The binder covered a patch of a PhnB-like domain-containing protein from Gammaproteobacteria where β-strands bearing phenylalanine, methionine and histidine side chains lay beside a stretch of loops and helical turns. It was a 67-residue minibinder that met this surface with a helix, the loop leading into that helix, and two strands. All structures and outcomes described here were computational predictions, and none was confirmed by experiment.

Target sequence: MRIIPYLTFNGNCKQAFALYKEVLGGDLFSMSFAEAPEETGMPKDPNLIMHTCLTVGAFSLMASDCPPGQPFRKPQGVSVSLNVDSVEEAERLFNGLSAGGSVYMPLEKTFWAERFAMFEDRFGIAWMVNCEGEK

Starting binder sequence: GIVYPDVKAKKIPGNKVRILIIEIDEDGNEIKRVDKAVPVEGKPSDDDADAIAAPIQNYMLWPLRNQ

Backbone model:
């Protein structure tokens, strides 16, 4: 059994996962609506993602764009937490992902963590960056 | 008559996915079959192949459920 977060976007999945690959690294798999067989009737739009997966080590994030004409609901009440060992990595992740988004808690020392941040990126995905520090 | 898609997808060598669509009539008879290998970007996993079939099937069913 594997637990894999599956995210939904409203037309910007391609741009979001390009950012996530740049910041998180890993291997990106992608299939747009344009690659689907013609017989499906799907729109021939290479910029709409039918399925994508970013794999970083043992973990994956999956996503798609909501098909045109179907209802889209922004994800709420969920965050992806990035737990790291160094302040330098925490700073790199926070700066890379938070740009153009909304910061709820800036990347700072707390009573439980050497660095902690909560924010929403510019694509509407909520993140936490947590660095307890090296022990 | 009403046509129901049954969609399967499997990863295959060369950064491709094999997509099988079987269209079934109201009596359960196969009336059409599409079997295509399509290119993708990057290397799919088995989980990716399974995840691809559902959006295709749901998209093809959407007009029937919302007419």
């Amino acid at each position: 059994m594997r637990i894999i977060p599956y995210l939904t976007f409203n037309g910007n999945c391609k741009q979001a996962f390009a950012l996530y690959k740049e910041v998180l690294g890993g291997d990106l798999f992608s299939m747009s609506f344009a690659e689907a067989p013609e017989e499906t009737g799907m729109p021939k739009d290479p910029n709409l993602i039918m399925h994508t997966c970013l794999t970083v080590g043992a973990f994956s994030l999956m996503a798609s764009d909501c098909p045109p004409g179907q209802p889209f609901r922004k994800p709420q009440g969920v965050s992806v937490s990035l737990n790291v060992d160094s302040v330098e990595e925490a700073e790199r992740l926070f700066n890379g992902l938070s740009a153009g988004g909304s910061v709820y808690m800036p990347l700072e020392k707390t009573f439980w963590a050497e660095r902690f941040a909560m924010f929403e990126d510019r694509f509407g995905i909520a993140w936490m960056v947590n660095c307890e520090g090296e022990k | 008559g009403i046509v129901y898609p049954d969609v399967k997808a499997k990863k295959i060598p060369g950064n491709k996915v094999r997509i099988l669509i079987i269209e079934i009539d109201e009596d359960g008879n196969e009336i059409k079959r599409v079997d295509k290998a399509v290119p993708v970007e990057g290397k799919p996993s088995d989980d990716d192949a399974d995840a691809i079939a559902a959006p295709i099937q749901n998209y093809m069913l959407w007009p029937l459920r919302n007419q």

Each mutant carried one substitution in the binder and was compared with the parent, meaning the best design up to that point.

## Mutant 1: position 42

Substituting G to W at position 42, in the binder's loop, gave a mutant that scored below the parent and was set aside. Glycine had only grazed target L28 and F29, whereas tryptophan packed against F29. However, binder E41 lost its backbone hydrogen bond with target S30, binder V40 left target M31, and binder D48 lost its hydrogen bond to target H51. Replacing a flexible glycine with a bulky residue probably shifted the loop.

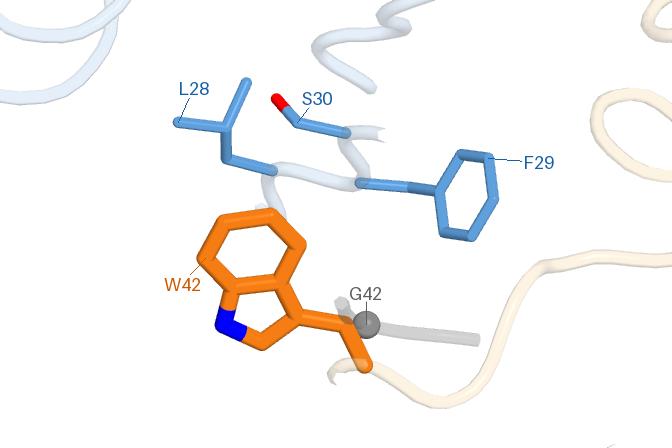
G to W at position 42, with the old residue in gray, the new side chain in orange and target L28, F29 and S30 in blue. Each close-up shows one of several predicted models, with close polar atoms joined by dashes; the description keeps to bonds found in a majority of the models.

## Mutant 2: position 34

V to I at position 34, in the binder's third strand, scored level with the parent. Both side chains rested against target E39. The extra carbon of isoleucine found no new partner, and valine was retained.

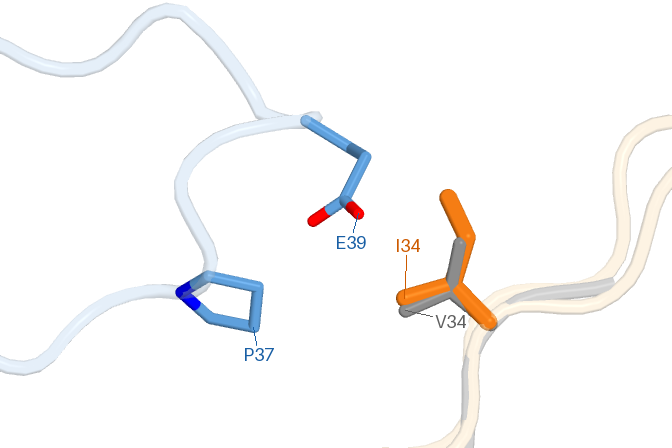
V to I at position 34, beside target P37 and E39.

## Mutant 3: position 39

Changing P to G at position 39, further along the same strand, made no appreciable difference. Proline and glycine each only brushed target E35. Although they differ greatly in backbone freedom, this peripheral site appeared to accept either, and proline stayed.

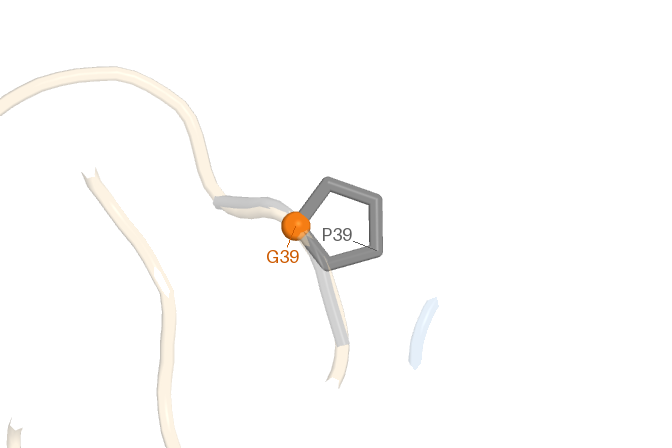
P to G at position 39, with no target residue near enough to be drawn.

## Mutant 4: position 59

With Y to N at position 59, in the binder's helix, the mutant was expected to be a much weaker binder and was discarded. Tyrosine had lain against target G41, M42 and P67 and formed a hydrogen bond to the G41 backbone. The mutant could not be placed reliably on the target, so its contacts were unknown. Asparagine can also form hydrogen bonds, but it probably lacked the reach and broad packing face of the aromatic ring.

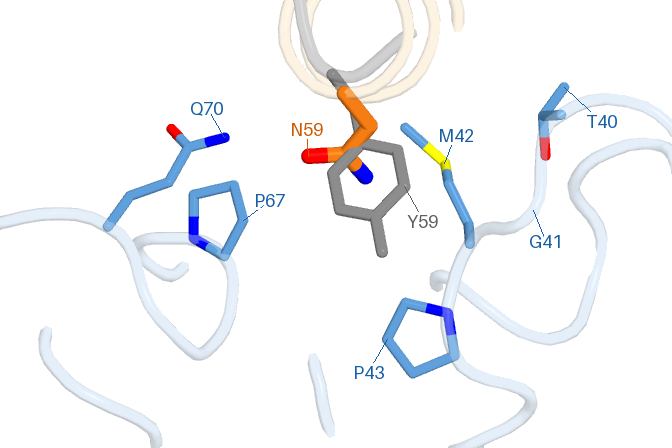
Y to N at position 59, with the mutant laid onto the parent's pose near target T40, G41, M42, P43, P67 and Q70.

## Mutant 5: position 43

K to I at position 43, in the binder's loop, scored about the same as the parent and was not kept. Like lysine, isoleucine made only glancing contact with target F29, so the added hydrophobicity bought no real packing. Binder A51 lost its contact with target H51 at no evident cost.

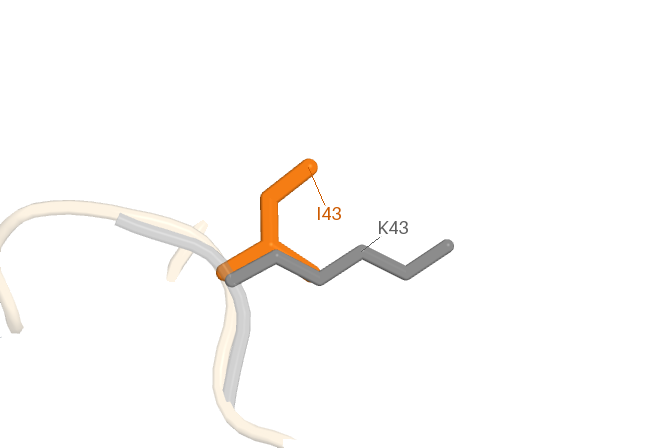
K to I at position 43, with no target residue close enough to appear.

## Mutant 6: position 60

The substitution M to N at position 60, in the helix, left predicted binding essentially unchanged, and methionine remained. It had packed against target T40, while asparagine found no consistent partner. Binder Y59 also lost both its packing and its hydrogen bond with target G41. This suggested that the value of the tyrosine lay more in its contacts with target M42 and P67.

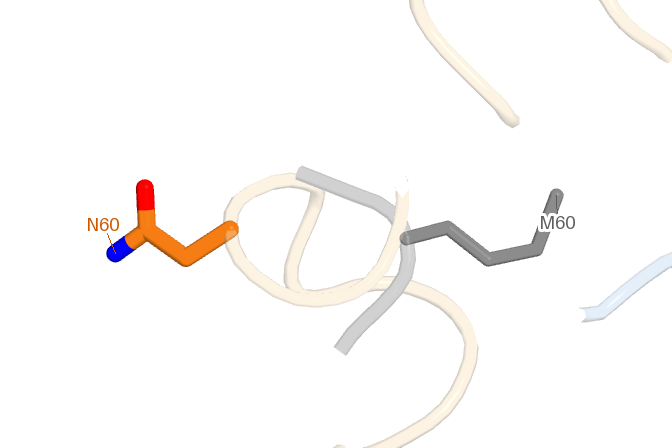
M to N at position 60, with the parent laid onto the mutant's pose and no target residue near enough to be drawn.

## Mutant 7: position 41

E to S at position 41, in the loop, scored on a par with the parent, which was retained. Serine, like glutamate, lay against target S30 and formed a backbone-to-backbone hydrogen bond with it. Such a bond uses no side-chain atoms, which may explain why the charge and length of glutamate were dispensable.

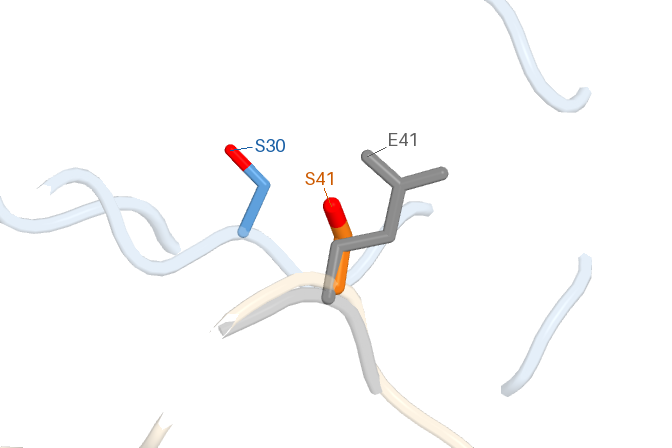
E to S at position 41, next to target S30.

## Mutant 8: position 36

A mutant with K to H at position 36, in the third strand, was expected to bind about as well as the parent. Lysine had formed a salt bridge with target E39. Histidine instead made a hydrogen bond to E39 and packed against both it and target P37. The new interactions apparently made up for the lost ion pair without surpassing it, and lysine stayed.

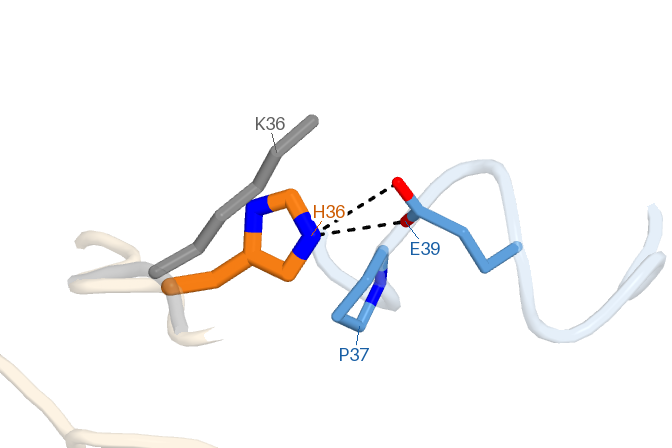
K to H at position 36, with target P37 and E39.

## Mutant 9: position 43

K to S at position 43 had no clear effect and was not carried forward. The small polar serine skimmed target F29 just as lysine had. The positive charge at this loop position therefore seemed to contribute little.

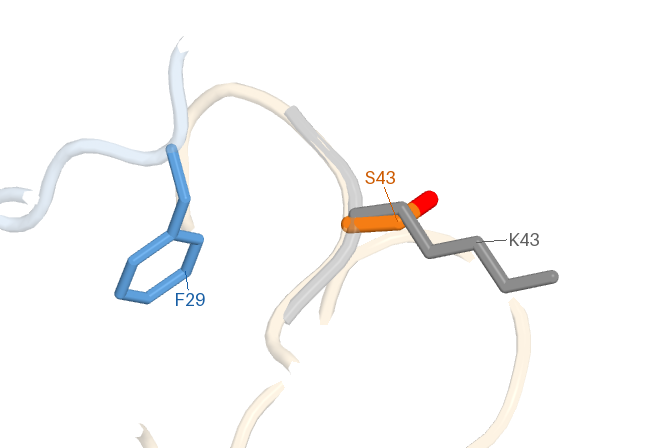
K to S at position 43, near target F29.

## Mutant 10: position 48

After the substitution D to T at position 48, early in the helix, the design scored neither above nor below the parent. Aspartate had packed against target F29 and H51 and hydrogen-bonded to H51, whereas the less polar threonine lay against target C53 and M62. Binder I19 and V38 gained contact with target M31, as did binder P55 with target M50. Meanwhile binder V40 parted from target F29, and binder A51 from target H51. Gains and losses seemed to cancel, and aspartate was kept.

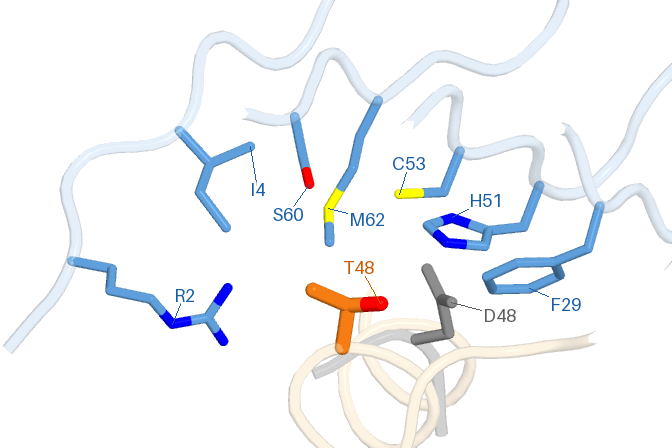
D to T at position 48, among target residues including F29, H51, C53 and M62.

## Mutant 11: position 43

K to R at position 43 matched the parent without replacing it. Arginine preserved the charge and offered more hydrogen-bond donors, yet it too only grazed target F29. The side chain apparently lay too far from any partner to use them.

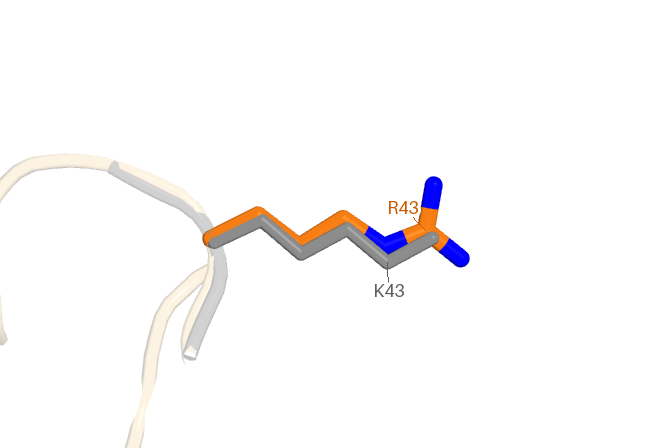
K to R at position 43, with no target residue within drawing distance.

## Mutant 12: position 41

E to W at position 41 scored far below the parent and was dropped. Glutamate had held the loop against target S30 through packing and a backbone hydrogen bond, but no dependable bound arrangement emerged for the mutant. Because serine had been tolerated, loss of charge was an unlikely cause. The large indole ring may instead have kept the loop from settling against the target strand.

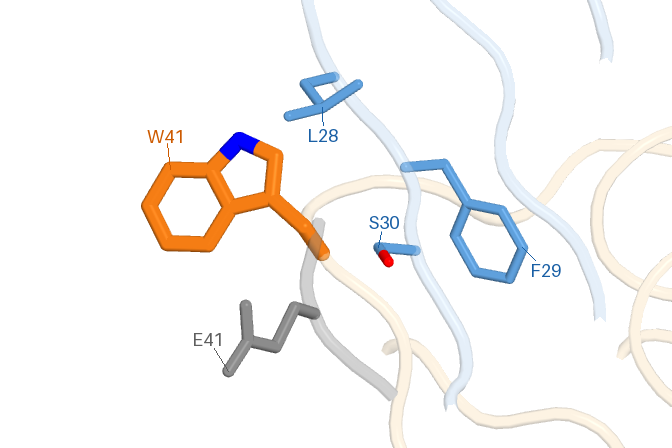
E to W at position 41, with the mutant laid onto the parent's pose beside target L28, F29 and S30.

## Mutant 13: position 41

With E to I at position 41, predicted binding stayed about the same, and glutamate was retained. Isoleucine preserved the packing and backbone hydrogen bond with target S30, although binder A51 lost contact with target H51. A hydrophobic residue was thus acceptable here, which pointed to size or shape as the trouble with tryptophan.

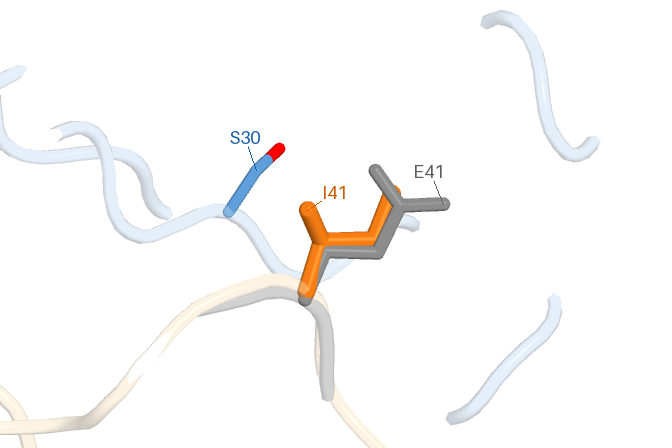
E to I at position 41, alongside target S30.

## Mutant 14: position 63

P to R at position 63, late in the helix, scored above the parent. Proline had made no lasting contact with the target, whereas arginine formed a hydrogen bond to the backbone of target T40. Nearby, binder W62 exchanged its contact with target P71 for one with G69. A long hydrogen-bond donor suits an exposed backbone carbonyl, and removing proline may also have eased the helix, though the two effects could not be separated. This mutant became the parent.

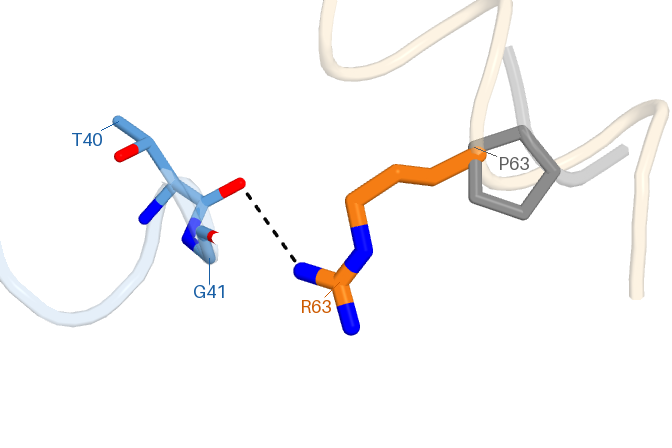
P to R at position 63, with target T40 and G41.

## Mutant 15: position 34

V to I at position 34, now made in the parent carrying R63, was again neutral. Either residue packed against target E39, so the change in the helix had apparently created no use for a larger side chain on this strand. Valine stayed.

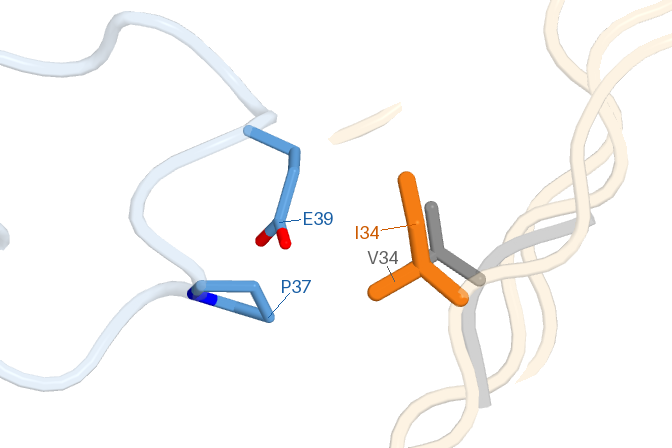
V to I at position 34, shown with target P37 and E39.

## Mutant 16: position 55

P to I at position 55, in the middle of the helix, gave a mutant expected to be a much stronger binder. In the parent, proline packed against target M50, and isoleucine kept that contact while extending to target H51. Its branched hydrophobic side chain probably covered the target strand more fully. Proline also lacks the amide hydrogen needed for helical hydrogen bonding, so its removal may have steadied the helix. The mutant, carrying both I55 and R63, became the parent.

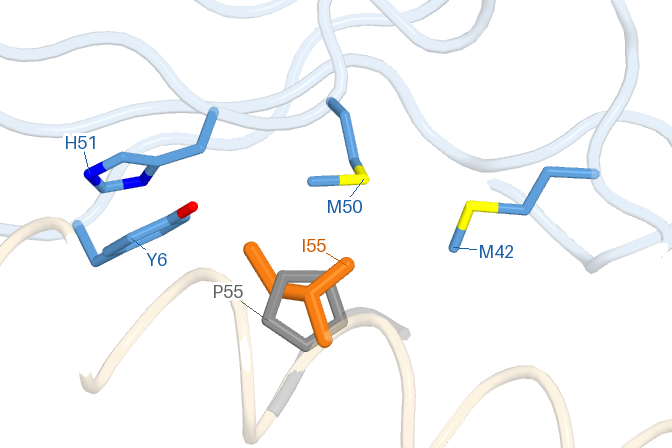
P to I at position 55, among target Y6, M42, M50 and H51.

## Mutant 17: position 21

I to V at position 21, in the binder's second strand, scored much like the new parent and was not adopted. In this background, isoleucine and valine each made only marginal contact with target T40, so trimming the side chain removed little. Binder K36 gained packing against target P37 without visible benefit.

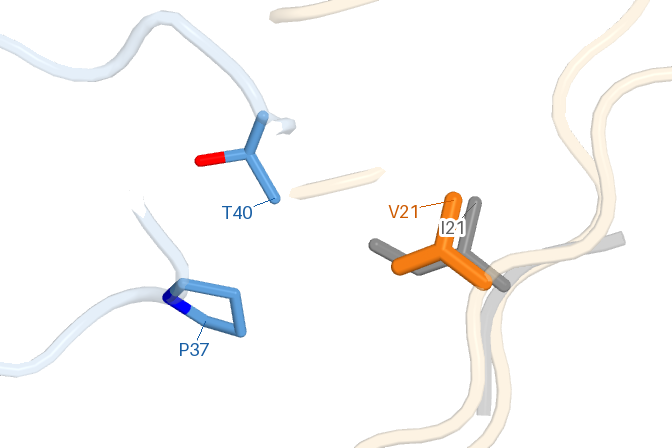
I to V at position 21, near target P37 and T40.

## Mutant 18: position 39

No real change in expected binding followed P to N at position 39, and the parent stood. Asparagine, like proline, scarcely reached target E35. In contrast to the prolines of the helix, this strand proline gave no gain with either replacement tried.

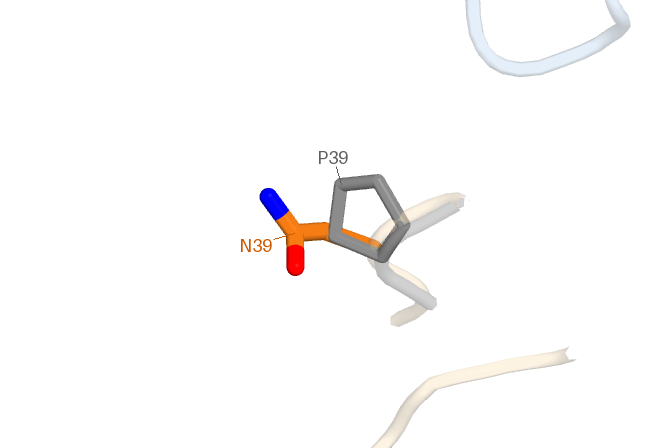
P to N at position 39, with no target residue close enough to be shown.

## The resulting design

The best design overall combined P to R at position 63 with P to I at position 55. It scored far above the starting design, and its interface was predicted with confidence.

Final binder sequence: GIVYPDVKAKKIPGNKVRILIIEIDEDGNEIKRVDKAVPVEGKPSDDDADAIAAIIQNYMLWRLRNQ

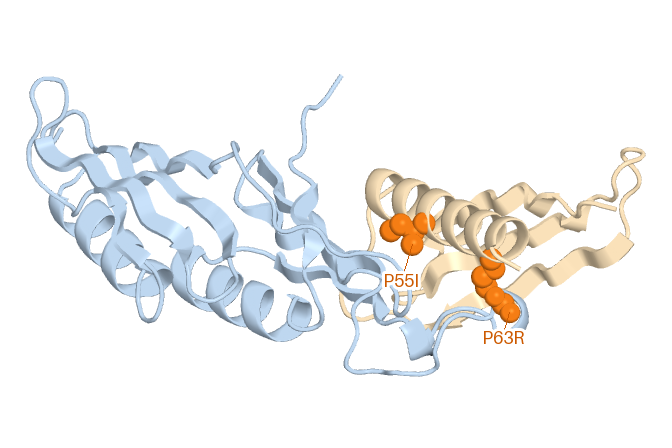
The whole final complex, with the target in pale blue, the binder in pale orange and the side chains that differ from the start as orange spheres.

The predictions favored a helix that laid hydrophobic side chains across the target's methionine-rich surface. Binder I52, I55 and I56 together covered target F29, M31, T40, M42, M50 and H51. Further along, the preferred residues were an aromatic tyrosine at binder position 59, against target M42 and P67, and a long hydrogen-bond donor at position 63, reaching the backbone of target T40. Salt bridges from binder D47 to target R2 and from binder K36 to target E39 flanked this core, although the former was never varied and histidine could stand in for the lysine.

In the binder's loop, the predictions favored keeping the backbone of position 41 paired with target S30, which glutamate, serine and isoleucine all allowed. Binder positions 21, 34, 39, 43, 48 and 60 tolerated the substitutions tried but gained nothing from them. The choices to avoid were tryptophan at position 41 or 42, a short polar residue such as asparagine at position 59, and proline at helix positions 55 and 63.